Mutating a minibinder against antitoxin VapB46

The target is antitoxin VapB46 from Mycobacterium tuberculosis.

Target sequence: MTPTACATVSTMTSVGVRALRQRASELLRRVEAGETIEITDRGRPVALLSPLPQGGPYEQLLASGEIERATLDVVDLPEPLDLDAGVELPSVTLARLREHER

Starting binder: MKIRLEFQDGSIEDLFDGPISEEEFFDILKEPIEALRAVGKSLEANGYVVSKIQSQFDKDGNLWLTRLVSRRDENGKLVIVGTLPLKLIIEEEQ

Co-folded model of the target and the binder:
């Protein structure tokens, strides 16, 4: 079993701990430019050096995949759905979540 | 910074007041996102199809989190019938 070669999923650069110590500044510059670098210890993957999330809180949420960019401008959005039809209001849901997370 | 959440019925909840880093701002959105997820599940149980949570900033700098809500028409096509809007009112204190 070749741990280093088997651990690489894509064309990601992989470096050992000794190389990390010797080339830290170079590797960090590459990470700042967008590269993700795998760190191995004796051929075993033990860490990733990855770029910090770009942009402010909005861009970070987009990058996480939890949200996406809107396809309609706010002024063009359809009217809010009438939630009285047996659906819990978001305000009630939020109050419940905050009560349990205290 | 002061962050409040406005719901579609006009009610407002305070989420945060004080200094905040950009990373902490992400953590504050956790509850609004979970609320939209919960309402979305309820709507799906009632026969609606709900989009992913969509986001945008408006001209005043407020953050909107919305979901498009659809229902199938008589021909089986999905038709948008409304939205689930949440507005985060973001005020910097100077």
């Amino acid at each position: 079993m070749t741990p280093t070669a088997c651990a690489t999923v894509s064309t990601m650069t992989s470096v050992g701990v000794r190389a990390l110590r010797q080339r830290a500044s170079e590797l960090l510059r590459r990470v700042e430019a967008g590269e993700t670098i795998e760190i191995t210890d004796r051929g075993r993957p033990v860490a990733l050096l990855s770029p910090l999330p770009q942009g402010g809180p909005y861009e970070q949420l987009l990058a996480s995949g939890e949200i996406e960019r809107a396809t309609l401008d706010v002024v063009d959005l359809p009217e809010p759905l009438d939630l009285d039809a047996g659906v819990e209001l978001p305000s009630v849901t939020l109050a419940r979540l905050r009560e349990h997370e205290r | 910074m002061k962050i409040r959440l406005e719901f579609q019925d006009g009610s407002i909840e305070d989420l945060f007041d004080g200094p905040i880093s950009e990373e902490e701002f992400f953590d504050i959105l956790k509850e609004p996102i979970e609320a939209l997820r919960a309402v979305g599940k309820s709507l799906e149980a009632n026969g609606y199809v709900v989009s992913k949570i969509q986001s945008q900033f408006d001209k005043d700098g407020n953050l909107w989190l919305t979901r498009l809500v659809s229902r199938r028409d008589e021909n089986g096509k999905l038709v948008i019938v409304g939205t689930l809007p949440l507005k985060l009112i973001i005020e910097e204190e100077q």

However plausible they seem, all structures and binding outcomes here are computed predictions, not measurements.

1. Q: How does the starting binder fare with mutations K30E, V39T and T83N?
A: It ranks higher and becomes the running best. Like valine, Thr39 rests against target Pro90, but its hydroxyl adds a hydrogen bond to the target's Glu88 backbone. Asn83 preserves backbone pairing with target Glu79 and Leu81, and binder position 30 makes no lasting contact either way. The added bond may explain the gain, though no mutation is tested alone.

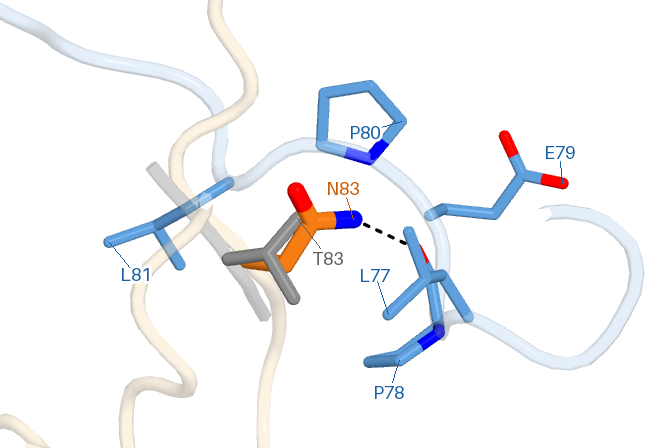
T83N beside target Leu77 to Leu81, with the old side chain gray, the new one orange and target residues blue. Each close-up shows one of several predicted models, with close polar atoms joined by dashes; the text follows the consensus of the predictions, so the two can differ.

2. Q: What do Q8D, E31D and N46F do to the running best?
A: The rank hardly moves, so they are dropped. The shorter Asp8 keeps target Pro80 but loses Leu83 and a hydrogen bond to the Leu81 backbone. Asp31 keeps target Leu97 but loses Leu94. Phe46 trades a hydrogen bond to target Gly86 for packing against Gly86 and Val87, perhaps offsetting those losses.

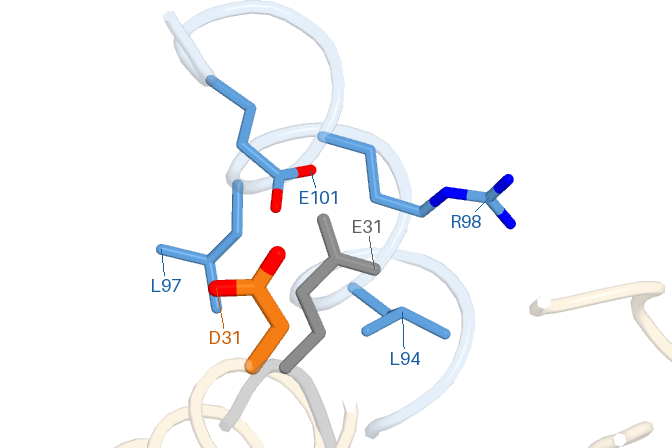
E31D with target Leu94, Leu97, Arg98 and Glu101.

3. Q: What follows from D27R, N46Q, L65F and P85R?
A: The design ranks far higher, and all four carry forward. Phe65 reaches target Ile67, a hydrophobic contact that leucine lacked. Arg85 retains proline's contact with target Pro80, adding Leu77 and a hydrogen bond to the Pro78 backbone. Gln46 still bonds to target Gly86, while binder position 27 has no steady partner. Phe65 and Arg85 are thus plausible contributors, though neither is isolated.

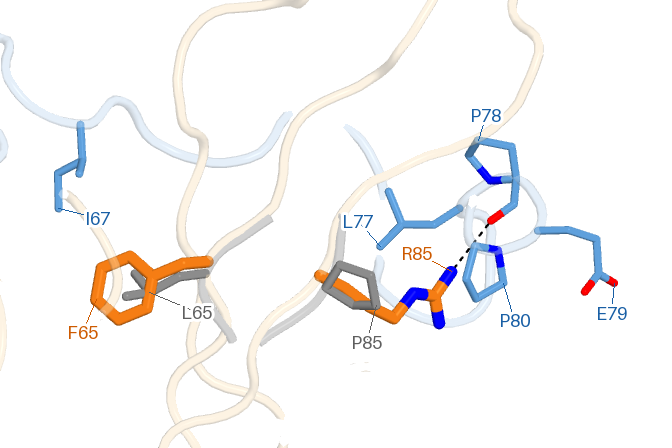
P85R and L65F with target Ile67 and Leu77 to Pro80.

4. Q: How does F26R alone compare?
A: It ranks slightly higher and becomes the running best. Phe26 lay against target Pro57 and Leu61; Arg26 keeps Pro57, gives up Leu61 and hydrogen-bonds to Gln60. A long side chain with a polar tip seems to suit this partly polar patch of target helix.

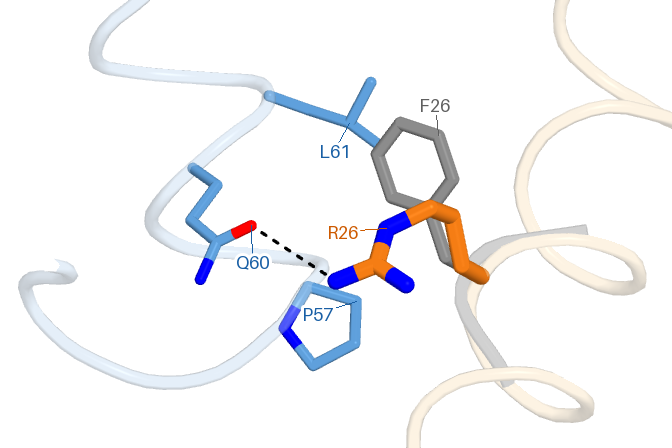
F26R with target Pro57, Gln60 and Leu61.

5. Q: What happens with Q54N, S55V, Q56E and N83A?
A: The variant ranks far lower and is discarded. No reliable pose emerges, so its contacts are unknown. Previously, binder Gln54, Ser55 and Gln56 hydrogen-bonded to target Tyr58 and the stretch from Glu68 to Val74. Valine lacks serine's hydroxyl and glutamate lacks glutamine's amide donor, so damage to that network is a reasonable guess.

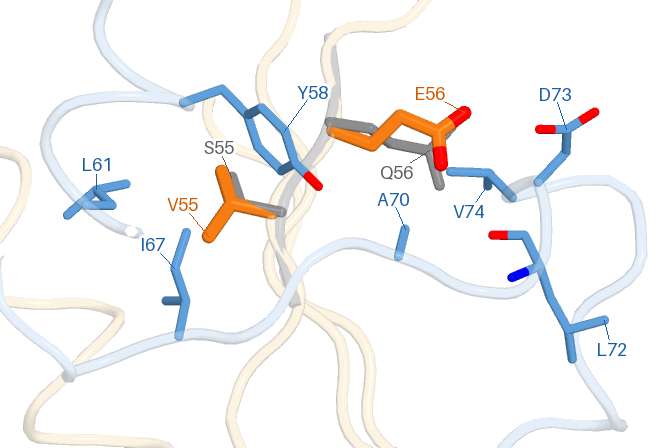
Q56E and S55V near target Tyr58, Ala70 and Val74, with the old binder laid onto the new pose.

6. Q: Where do Q46N, Q54D and N83L place the design?
A: About level with the running best, which stays. Asp54 replaces a hydrogen bond to target Glu68 with a close approach of negative charges, while binder Lys52 gains a possibly compensating salt bridge to that glutamate. Leu83 keeps its backbone pairing and adds target Leu77, which binder Arg85 releases. Asn46 still bonds to target Gly86.

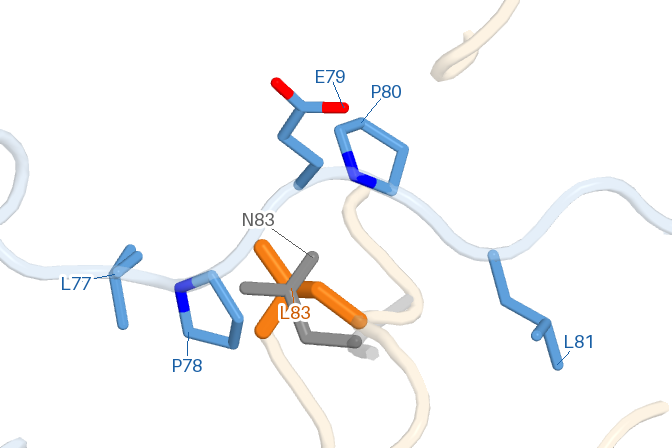
N83L beside target Leu77 to Leu81.

7. Q: What is the effect of Q8F, E31A, F57V and N83L?
A: This set ranks lower and is dropped. Ala31 loses the salt bridge to target Arg98 and only grazes Leu94, while Val57 no longer holds target Tyr58. Phe8 gains hydrophobic contacts but cannot hydrogen-bond to target Leu81 as glutamine did. Binder Leu83 behaves as in trial 6, making the other three mutations likelier causes.

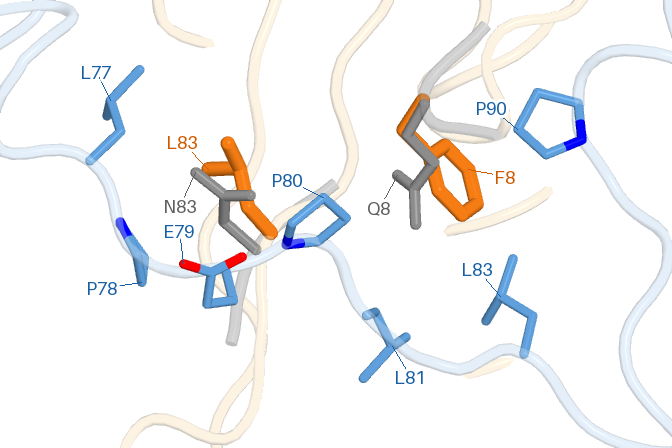
N83L and Q8F with target Leu77 to Leu81, Leu83 and Pro90.

8. Q: What if Q46N, N83T and R85P restore three starting residues?
A: The rank is essentially unchanged, and the running best stands. Pro85 touches only target Pro80, losing Leu77 and the bond to Pro78. Thr83 keeps its backbone pairing and adds hydrogen bonds to target Pro78 and Glu79; Asn46 keeps target Gly86. Arg85 and Gln46 appear dispensable here, pointing toward Phe65 in trial 3, although Arg27 is not excluded.

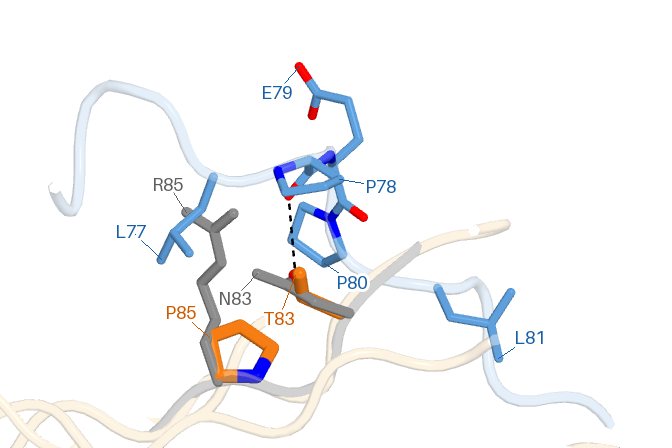
N83T and R85P beside target Leu77 to Leu81.

9. Q: How do F7W, Q8F, R37H and L63I fare?
A: They rank lower and are not kept. Phe7 nestled against target Pro90, Ser91 and Leu94, whereas Trp7 meets Arg96 instead, perhaps being too large for the original spot. Phe8 again forfeits the bond to target Leu81, and His37 loses the salt bridge to target Glu66. Ile63 maintains contact with target Tyr58.

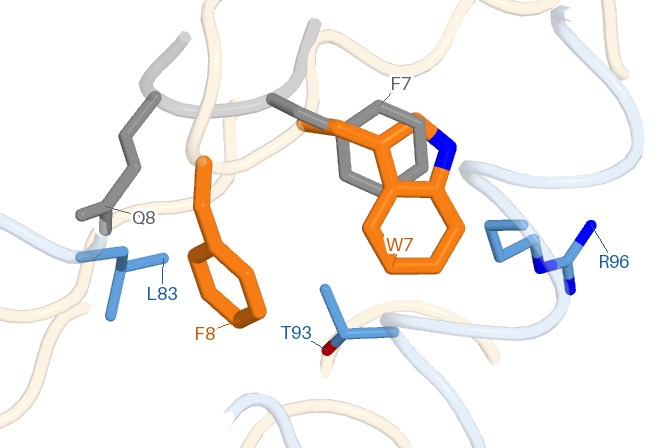
Q8F and F7W near target Leu83, Thr93 and Arg96, with the old binder laid onto the new pose.

10. Q: What does R26W do by itself?
A: It ranks lower, so Arg26 stays. Tryptophan covers target Pro57, Gln60 and Leu61 but loses the hydrogen bond to Gln60, and the contacts around target Arg98 rearrange. Since phenylalanine also trails arginine slightly, a flexible polar side chain may serve better here than an aromatic ring.

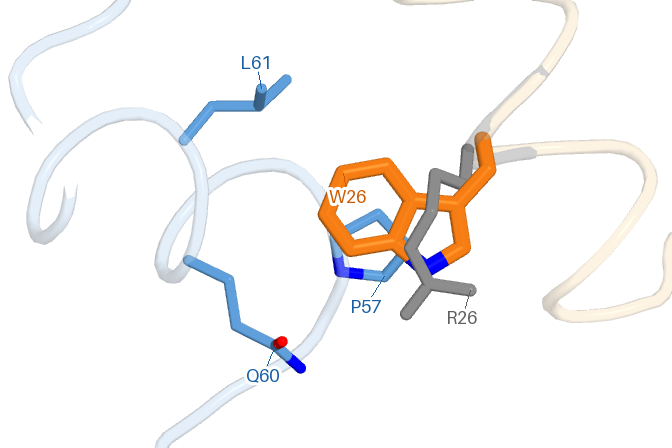
R26W with target Pro57, Gln60 and Leu61.

11. Q: What comes of L43V, Q54Y and G82K?
A: The design ranks about the same and is not adopted. Where glycine made scant contact, Lys82 forms a salt bridge with target Glu79 and touches Pro80 and Leu81. Tyr54 still lies against target Glu68 and Ala70 but loses the Glu68 hydrogen bond. Val43 retains target Leu81 and Val87. Gains and losses may cancel.

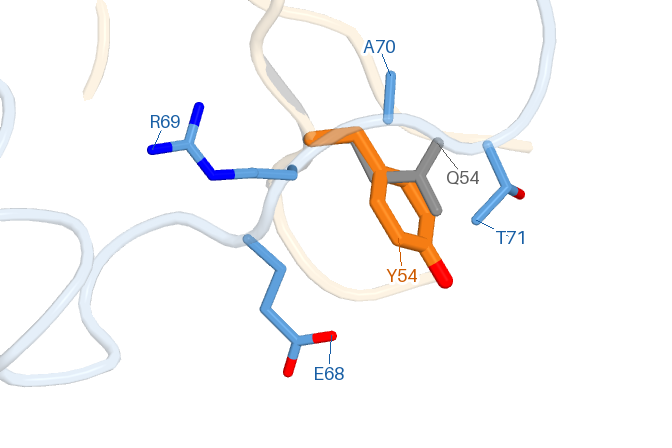
Q54Y beside target Glu68 to Thr71.

12. Q: How does the design respond to D14W, R26V, W64I and L86F?
A: It ranks far lower and is set aside. Before mutation, Arg26 bonded to target Gln60, Trp64 touched target Val74, Leu86 met target Pro90, and Asp14 brushed target Arg98. The variant has no trustworthy pose, so contacts cannot show which change matters.

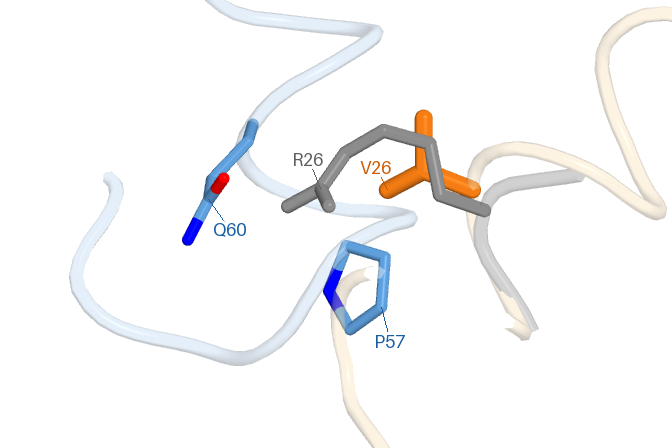
R26V with target Pro57 and Gln60.

13. Q: What results from A38S, S55R, W64L and N83L?
A: A far lower rank leaves the running best in place. Arg55 keeps its backbone pairing and gains packing and a salt bridge to target Glu59, but loses the Tyr58 hydrogen bond and approaches the target's positive Arg69. Ser38 largely loses alanine's contact with target Thr93, while binder Leu64 and Leu83 keep their predecessors' partners. Several contacts with target Leu94 vanish. Bulk at binder position 55 may disturb the wider fit.

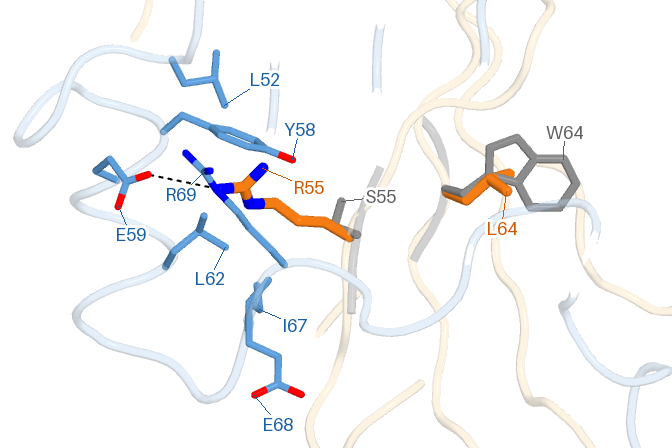
S55R and W64L with target Tyr58, Glu59 and Arg69, the old binder laid onto the new pose.

14. Q: Where do F57W, N83Y and L86D lead?
A: The variant ranks far lower and is dropped. Trp57 still meets target Tyr58, and Tyr83 keeps its backbone pairing while spreading over target Leu77 to Pro80. Asp86, however, loses target Pro90, and binder Leu5 and Phe7 part from target Leu94. Placing a charge at a hydrophobic contact is a likely, unproven cause.

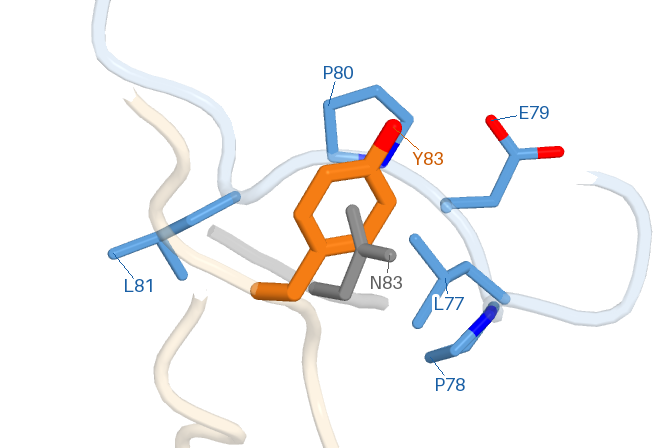
N83Y beside target Leu77 to Leu81.

15. Q: How do S55I, F57I, G82E and R85K compare?
A: They rank far lower and are not kept. The pose shifts: Glu82 reaches target Leu89 to Ser91, while binder Phe7 leaves target Pro90 and Ser91. Ile55 keeps its backbone pairing but cannot hydrogen-bond to target Tyr58, which Ile57 still touches. Lys85 retains only target Leu77. The new contacts apparently fail to make up for those displaced.

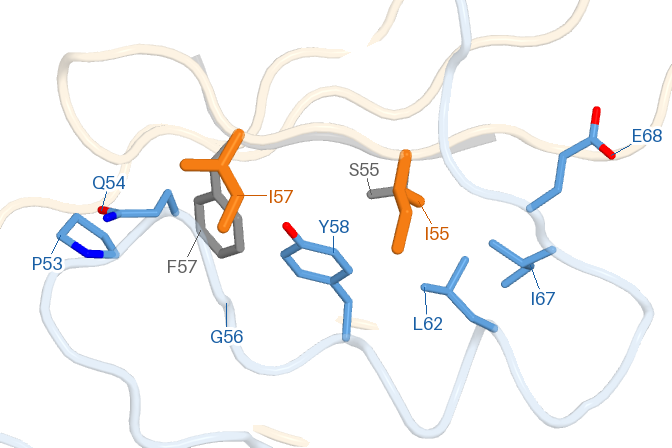
S55I and F57I near target Tyr58, Leu62 and Ile67, with the old binder laid onto the new pose.

The overall best is the design from trial 4, carrying F26R, D27R, K30E, V39T, N46Q, L65F, T83N and P85R. It ranks far higher than the start, and its interface is predicted with moderate confidence.

Final binder: MKIRLEFQDGSIEDLFDGPISEEEFRRILEEPIEALRATGKSLEAQGYVVSKIQSQFDKDGNLWFTRLVSRRDENGKLVIVGNLRLKLIIEEEQ

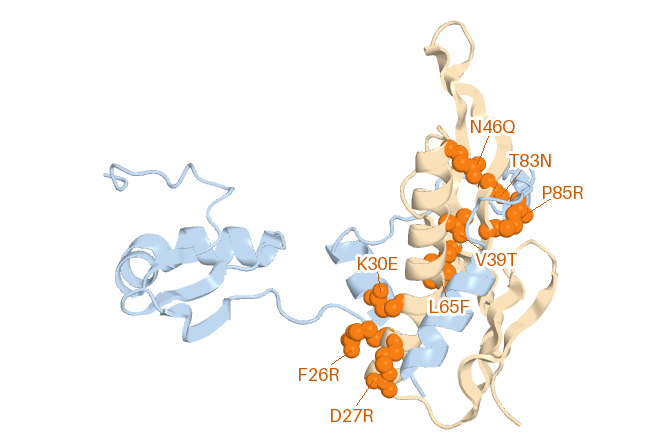
The final complex, with the target pale blue, the binder pale orange and side chains that differ from the start as orange spheres.

For this target, the predictions favor a binder that pairs backbone to backbone with its long loop: binder positions 53 and 55 with target Glu68 and Ala70, and binder position 83 with target Glu79 and Leu81. Position 83 accepts asparagine, threonine or leucine. Position 55 appears to want serine, small and able to bond to target Tyr58; every variant replacing it ranks far lower, though always with other mutations present.

The predictions also favor hydrophobic cover on either side, with binder Phe57 on target Tyr58, Phe65 on target Ile67, and Phe7 and Leu86 on target Pro90. Polar side chains complete the modelled interface: binder Arg26, Glu31 and Arg37 meet target Gln60, Arg98 and Glu66, while binder Gln8, Thr39 and Gln56 bond to the target's backbone.

The clearest thing to avoid is tryptophan at binder position 26. Combined mutations also argue against bulk at 55, tryptophan at 7, phenylalanine at 8 and aspartate at 86. Extra local contacts tend not to help predicted binding when the target's Pro90 and Leu94 patch loses its partners.